Researcher: The target is ribosomal RNA small subunit methyltransferase D from Caldisalinibacter kiritimatiensis.

Target sequence: MGIEFLSRGAKQCYFVDSSQVSINTIKENLIKTKLNEQATVIKNNVLNVINKLQLNNVEFDYIFMDPPYKKRLEVDTLEKIYESNILRENGTIIVEHDTKTELDEKILGLELVDYRKYGRTSISFYRIGDV

Starting nanobody, numbered sequentially: QVQLVESGGGLVQAGGSLRLSCAASGFTVNNARSRWYRQAPGKEREWVAAIGRGNGSTYYADSVKGRFTISRDNAKNTVYLQMNSLKPEDTAVYYCNVNVKRDEDLSDNYWGQGTQVTVSA

Modeller: All structures and binding effects here are computed, and none is measured.

Researcher: The first change is K101N in the binder's CDR3, where Lys101 only grazes target Glu89. What happens?

Modeller: It is predicted to diminish binding, so the starting design remains the parent. The variant has no reliable pose, and that faint contact hardly explains the loss.

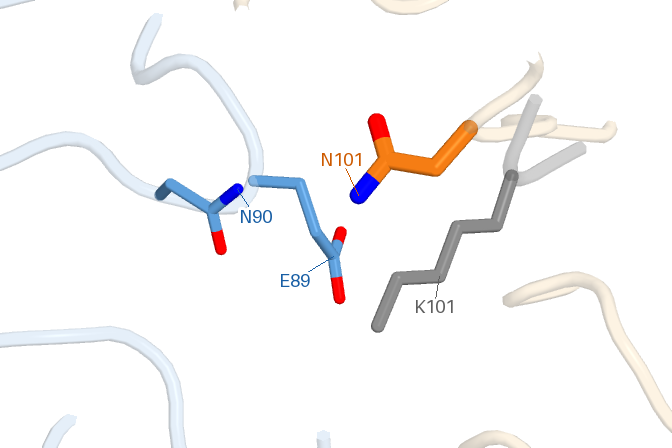
K101N near target Glu89 and Asn90, with the old side chain gray, the new one orange and target residues blue. Throughout, dashed lines are the polar contacts of just the one model drawn; the text follows the consensus of the predictions, so the two can differ.

Researcher: What about G54V/S57F/Y59L/S107H? Binder Tyr59 rests against target Leu108 and Gly109, binder Ser107 brushes target Glu59 and Glu89, and the other two make no steady contact.

Modeller: It scores far below the parent and is dropped. Its placement is uncertain, and no single change can be blamed.

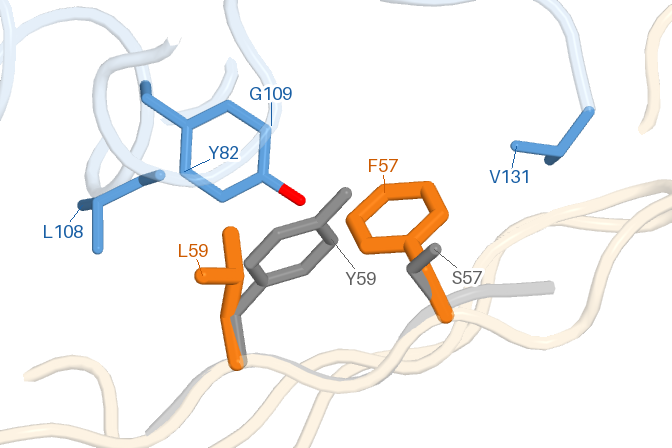
Y59L and S57F laid onto the parent's pose, beside target Tyr82, Leu108, Gly109 and Val131.

Researcher: And E104S? Binder Glu104 hydrogen-bonds through its backbone to target Asn90.

Modeller: That is predicted to be neutral, and the parent stays. Serine keeps the bond, presumably because it needs no particular side chain.

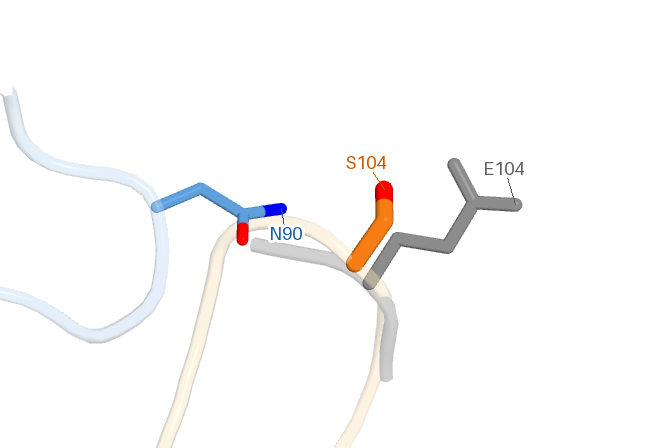
E104S beside target Asn90.

Researcher: N97V replaces a CDR3 asparagine that hydrogen-bonds to target Asn85. How does it fare?

Modeller: It is a poorer predicted binder and is set aside. No dependable pose emerges, but valine's side chain cannot hydrogen-bond, which may explain the cost.

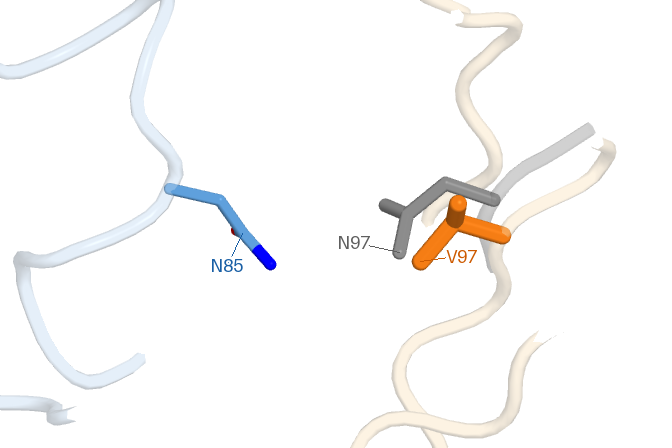
N97V beside target Asn85.

Researcher: Next is R33M in CDR1. Binder Arg33 forms a salt bridge with target Glu89 and lies against target Ile128.

Modeller: It is predicted to be strongly deleterious, so arginine stays. The variant cannot be placed confidently; the likely problem is that uncharged methionine cannot form the salt bridge.

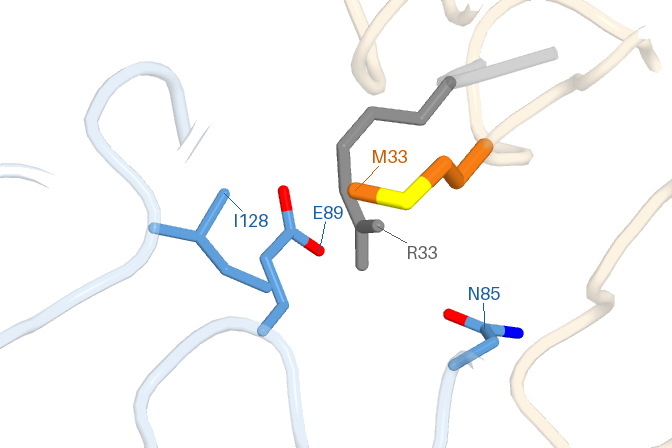
R33M with target Asn85, Glu89 and Ile128.

Researcher: How about G52D/S57E/Y59H/N109G? Binder Gly52 and Ser57 lack steady contacts, Tyr59 meets target Leu108 and Gly109, and binder Asn109 skims target Asn57, Glu59 and Asn85.

Modeller: It is predicted to destabilize the complex greatly and is discarded. Added acids might be unwelcome near the target's own, but four changes and no trustworthy pose leave the cause open.

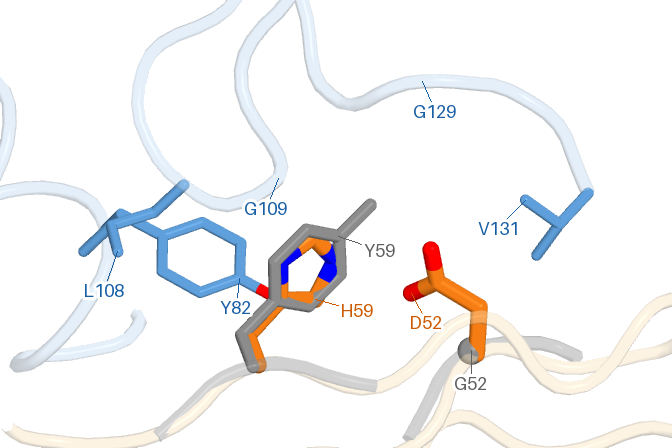
Y59H and G52D laid onto the parent's pose, near target Tyr82, Leu108, Gly109, Gly129 and Val131.

Researcher: N99D alters a CDR3 asparagine in light contact with target Glu59, Asn85 and Glu89. What follows?

Modeller: Predicted binding diminishes sharply, and the parent stands. The pose is unresolved, though the two target glutamates would plausibly repel aspartate.

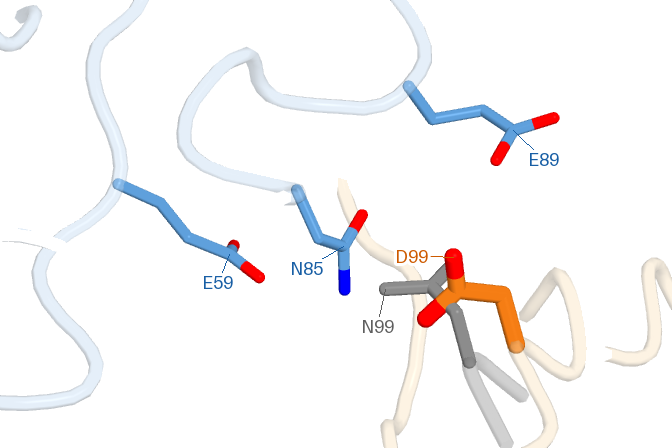
N99D among target Glu59, Asn85 and Glu89.

Researcher: What does Y59I do? This is the CDR2 tyrosine against target Leu108 and Gly109.

Modeller: It is predicted to be beneficial, and the variant becomes the parent. Isoleucine contacts target Tyr82, Leu108 and Val131, suggesting that its branched, nonpolar shape suits this hydrophobic patch. The gain comes despite losses elsewhere, including binder Trp111's hydrogen bond to target Asn57.

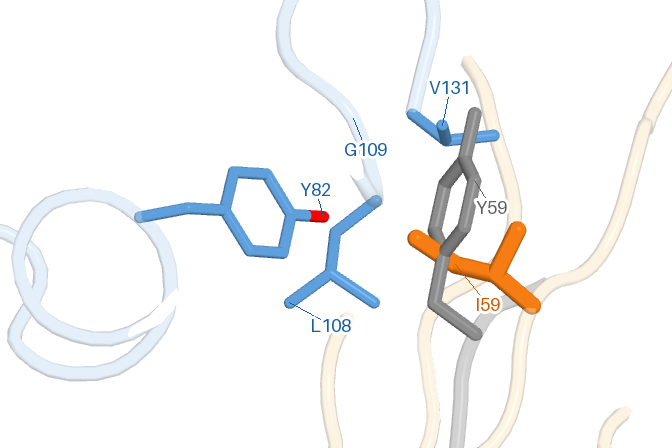
Y59I with target Tyr82, Leu108, Gly109 and Val131.

Researcher: Then comes R35T/A50G/R53V/D105N. Binder Arg35 engages target Tyr82 and Asn85, and Ala50 grazes that tyrosine. Binder Arg53 bonds to target Glu89 and Asp130, and binder Asp105 to target Asn90.

Modeller: This scores below the parent and is not kept. Binder Thr35 and Gly50 have no steady contacts, while Val53 and Asn105 only brush the target. Losing a salt bridge and hydrogen bonds together probably accounts for it.

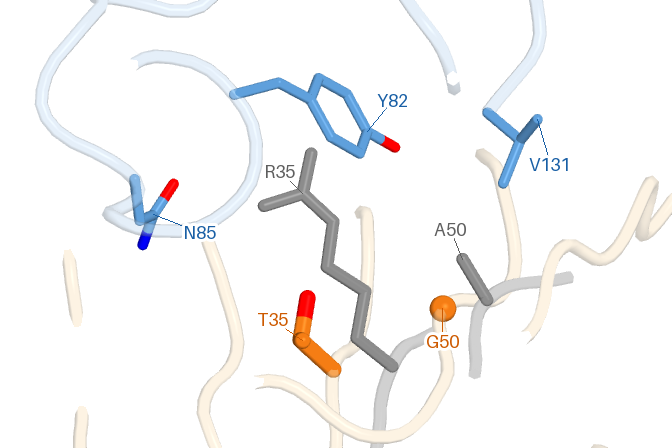
R35T and A50G near target Tyr82, Asn85 and Val131.

Researcher: And D105E alone, at the aspartate bonded to target Asn90?

Modeller: It scores level with the parent, which stays. Glutamate bonds to that asparagine through its backbone, and binder Arg45 gains a backbone bond to target Gln54. Side-chain length seems unimportant here.

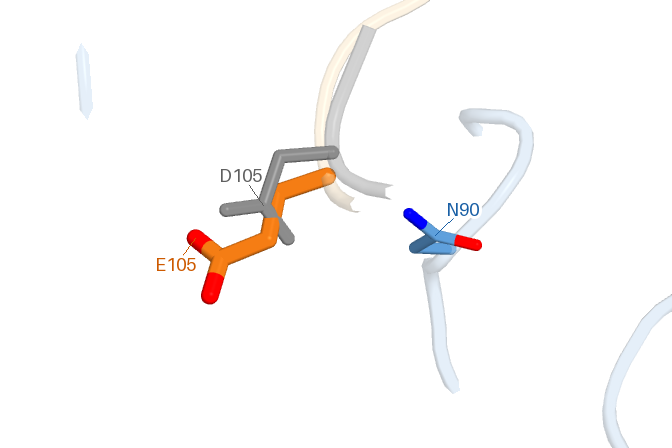
D105E beside target Asn90.

Researcher: What of N99K? In this parent, binder Asn99 just grazes target Glu89.

Modeller: It is predicted to boost binding and is carried forward. Lysine forms a salt bridge with target Glu59 and hydrogen-bonds to target Asn85 and the Leu87 backbone. Together with the aspartate result, this suggests the site favors positive charge.

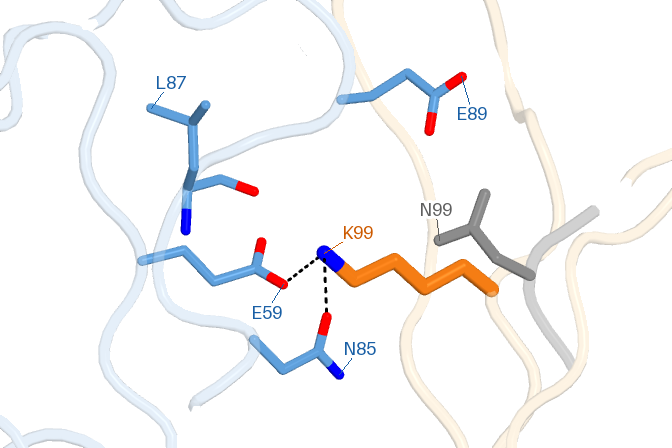
N99K with target Glu59, Asn85, Leu87 and Glu89.

Researcher: Next is I51V/R53Y/I59M/L106G. Binder Arg53 pairs with target Glu89, and binder Ile59 covers the hydrophobic patch. Binder Ile51 and Leu106 skim target Val131 and Arg88, respectively.

Modeller: The combination is predicted to be deleterious and is dropped. Tyrosine offers a hydrogen bond in place of the salt bridge, and methionine loses target Tyr82, while the two faint contacts persist. Either loss could contribute, but neither is isolated.

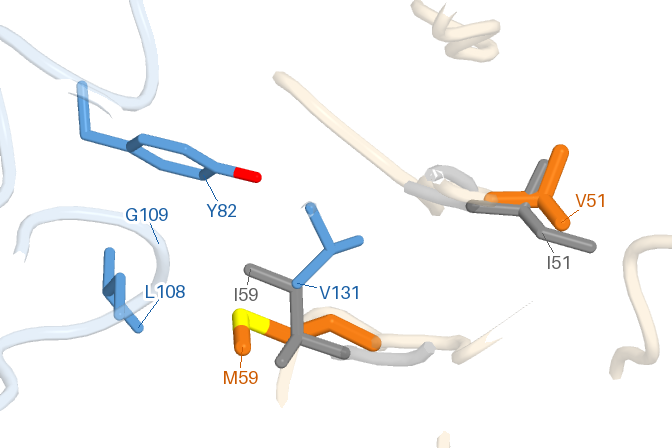
I59M and I51V near target Tyr82, Leu108, Gly109 and Val131.

Researcher: How does L106Y fare, at the leucine that skims target Arg88?

Modeller: It is predicted to be neutral and is not adopted. Tyrosine lies against that arginine and binder Ser107 gains a bond to target Glu89, but binder Ser57 loses one to target Asp130. These may offset each other.

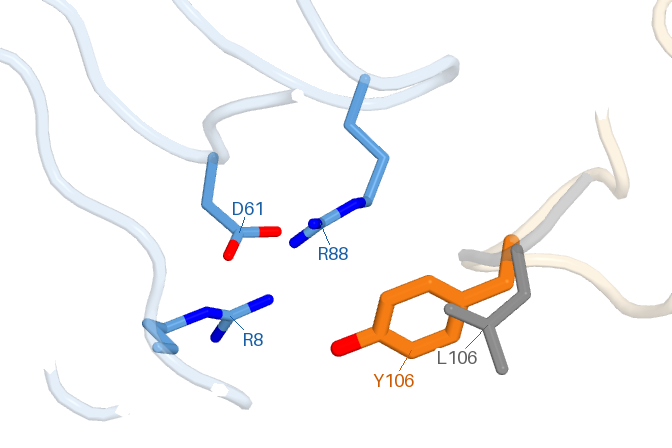
L106Y with target Arg8, Asp61 and Arg88.

Researcher: What about S57K/D105Y/L106Y/N109R? Binder Ser57 hydrogen-bonds to target Asp130. The others touch lightly: Asp105 at target Arg88 and Asn90, Leu106 at target Arg88, and Asn109 at target Glu59 and Asn85.

Modeller: This is a better predicted binder and becomes the parent. Binder Lys57 forms a salt bridge with target Asp130. Binder Arg109 forms another with target Glu59 and hydrogen-bonds to target Asn57 and the Asn85 backbone. Binder Tyr106 rests on target Arg88, while Tyr105 makes only glancing contacts. The new charge pairs plausibly help, though the credit cannot be divided.

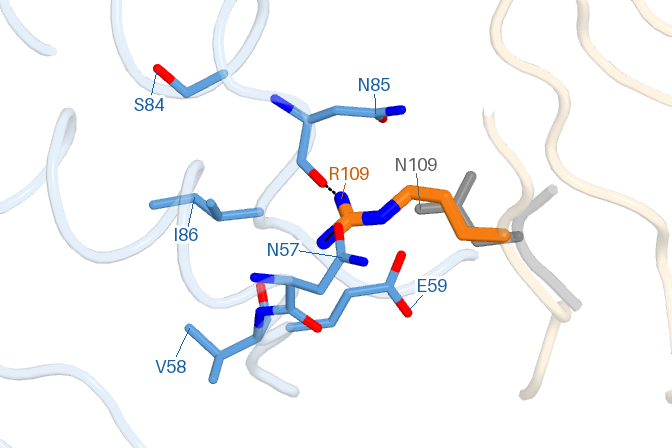
N109R with target Asn57, Val58, Glu59, Ser84, Asn85 and Ile86.

Researcher: And N55K? Binder Asn55 now hydrogen-bonds to the backbone of target Asp130.

Modeller: Predicted binding is essentially unchanged, so asparagine stays. Lysine finds no steady partner, while binder Arg33 picks up a bond to that backbone. Extra positive charge apparently adds little without a partner.

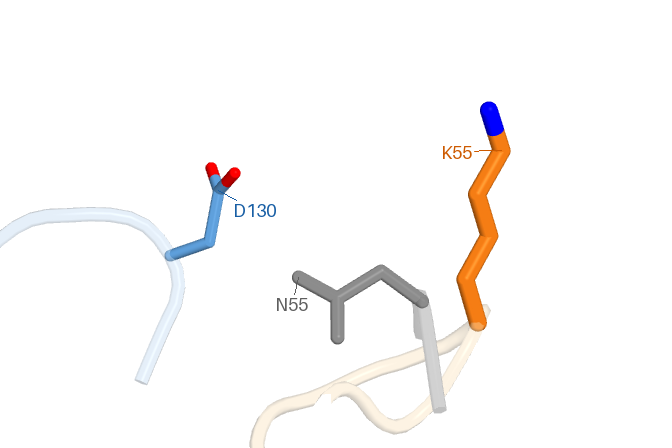
N55K beside target Asp130.

Researcher: How about R35W/T58I/I59V/S107R? Binder Arg35 hydrogen-bonds to target Asn85 and the Tyr82 backbone. Binder Thr58 grazes target Val131, binder Ile59 covers the hydrophobic patch, and binder Ser107 bonds to target Glu89.

Modeller: It scores far below the parent and is discarded. Tryptophan keeps the packing without the hydrogen bonds, valine reaches only target Leu108, and binder Ile58 has no steady contact. Binder Asn55 and Lys57 also release target Asp130. Together these losses seem to outweigh binder Arg107's new salt bridge to target Glu89.

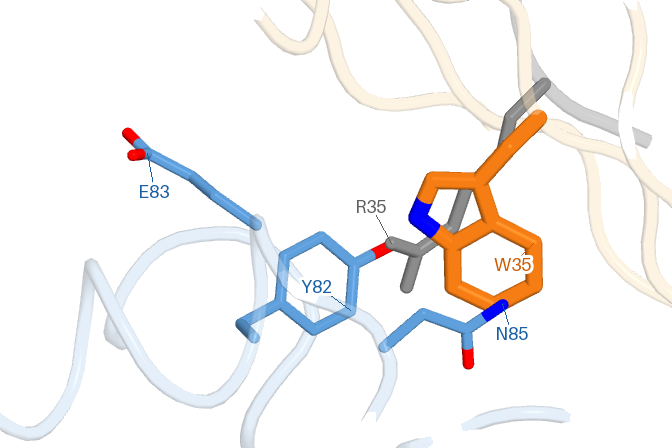
R35W with target Tyr82, Glu83 and Asn85.

Researcher: Y106T replaces the tyrosine resting on target Arg88. What happens?

Modeller: It scores about the same, and the parent is retained. Threonine makes no steady contact, and binder Arg35 loses its bond to target Asn85, so the ring's packing appears dispensable.

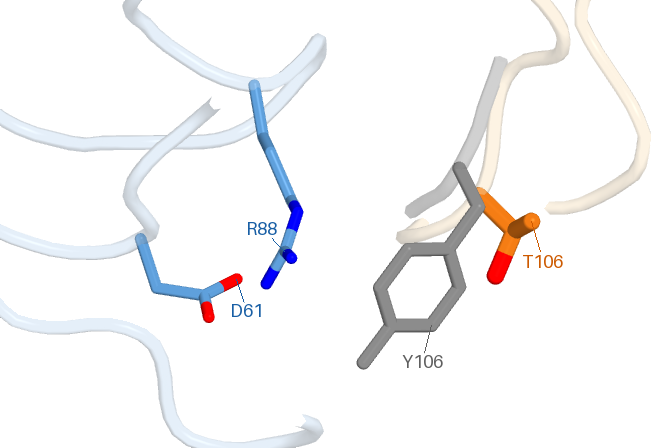
Y106T near target Asp61 and Arg88.

Researcher: Which design is best overall?

Modeller: The one carrying S57K/Y59I/N99K/D105Y/L106Y/N109R. It is a far better predicted binder than the start, with moderate confidence in its modelled interface.

Final sequence: QVQLVESGGGLVQAGGSLRLSCAASGFTVNNARSRWYRQAPGKEREWVAAIGRGNGKTIYADSVKGRFTISRDNAKNTVYLQMNSLKPEDTAVYYCNVKVKRDEYYSDRYWGQGTQVTVSA

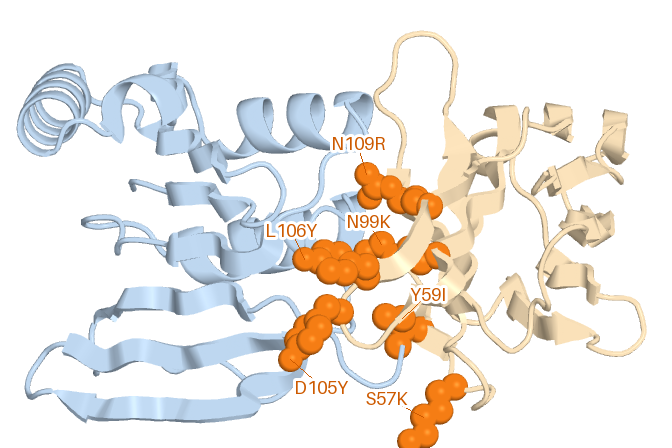
The final complex, with the target pale blue, the binder pale orange and side chains that differ from the start as orange spheres.

Researcher: What does this target want from a binder?

Modeller: The predictions favor positive side chains that reach its acids: binder Arg33 and Arg53 at target Glu89, binder Lys99 and Arg109 at target Glu59, and binder Lys57 at target Asp130. Single changes support Arg33 and Lys99; the others rest on combined variants.

They also favor nonpolar isoleucine at binder position 59, against target Tyr82, Leu108 and Val131, and hydrogen-bonding side chains around target Asn85, namely binder Asn97 and probably Arg35. Binder framework residues Tyr37, Glu44, Trp47 and Trp111 add contacts but are never varied, while positions 55 and 104 to 106 appear tolerant.

On the binder, the predictions argue against an acid at 99, against nonpolar replacements at 33 or 97, and against giving up several polar contacts at once.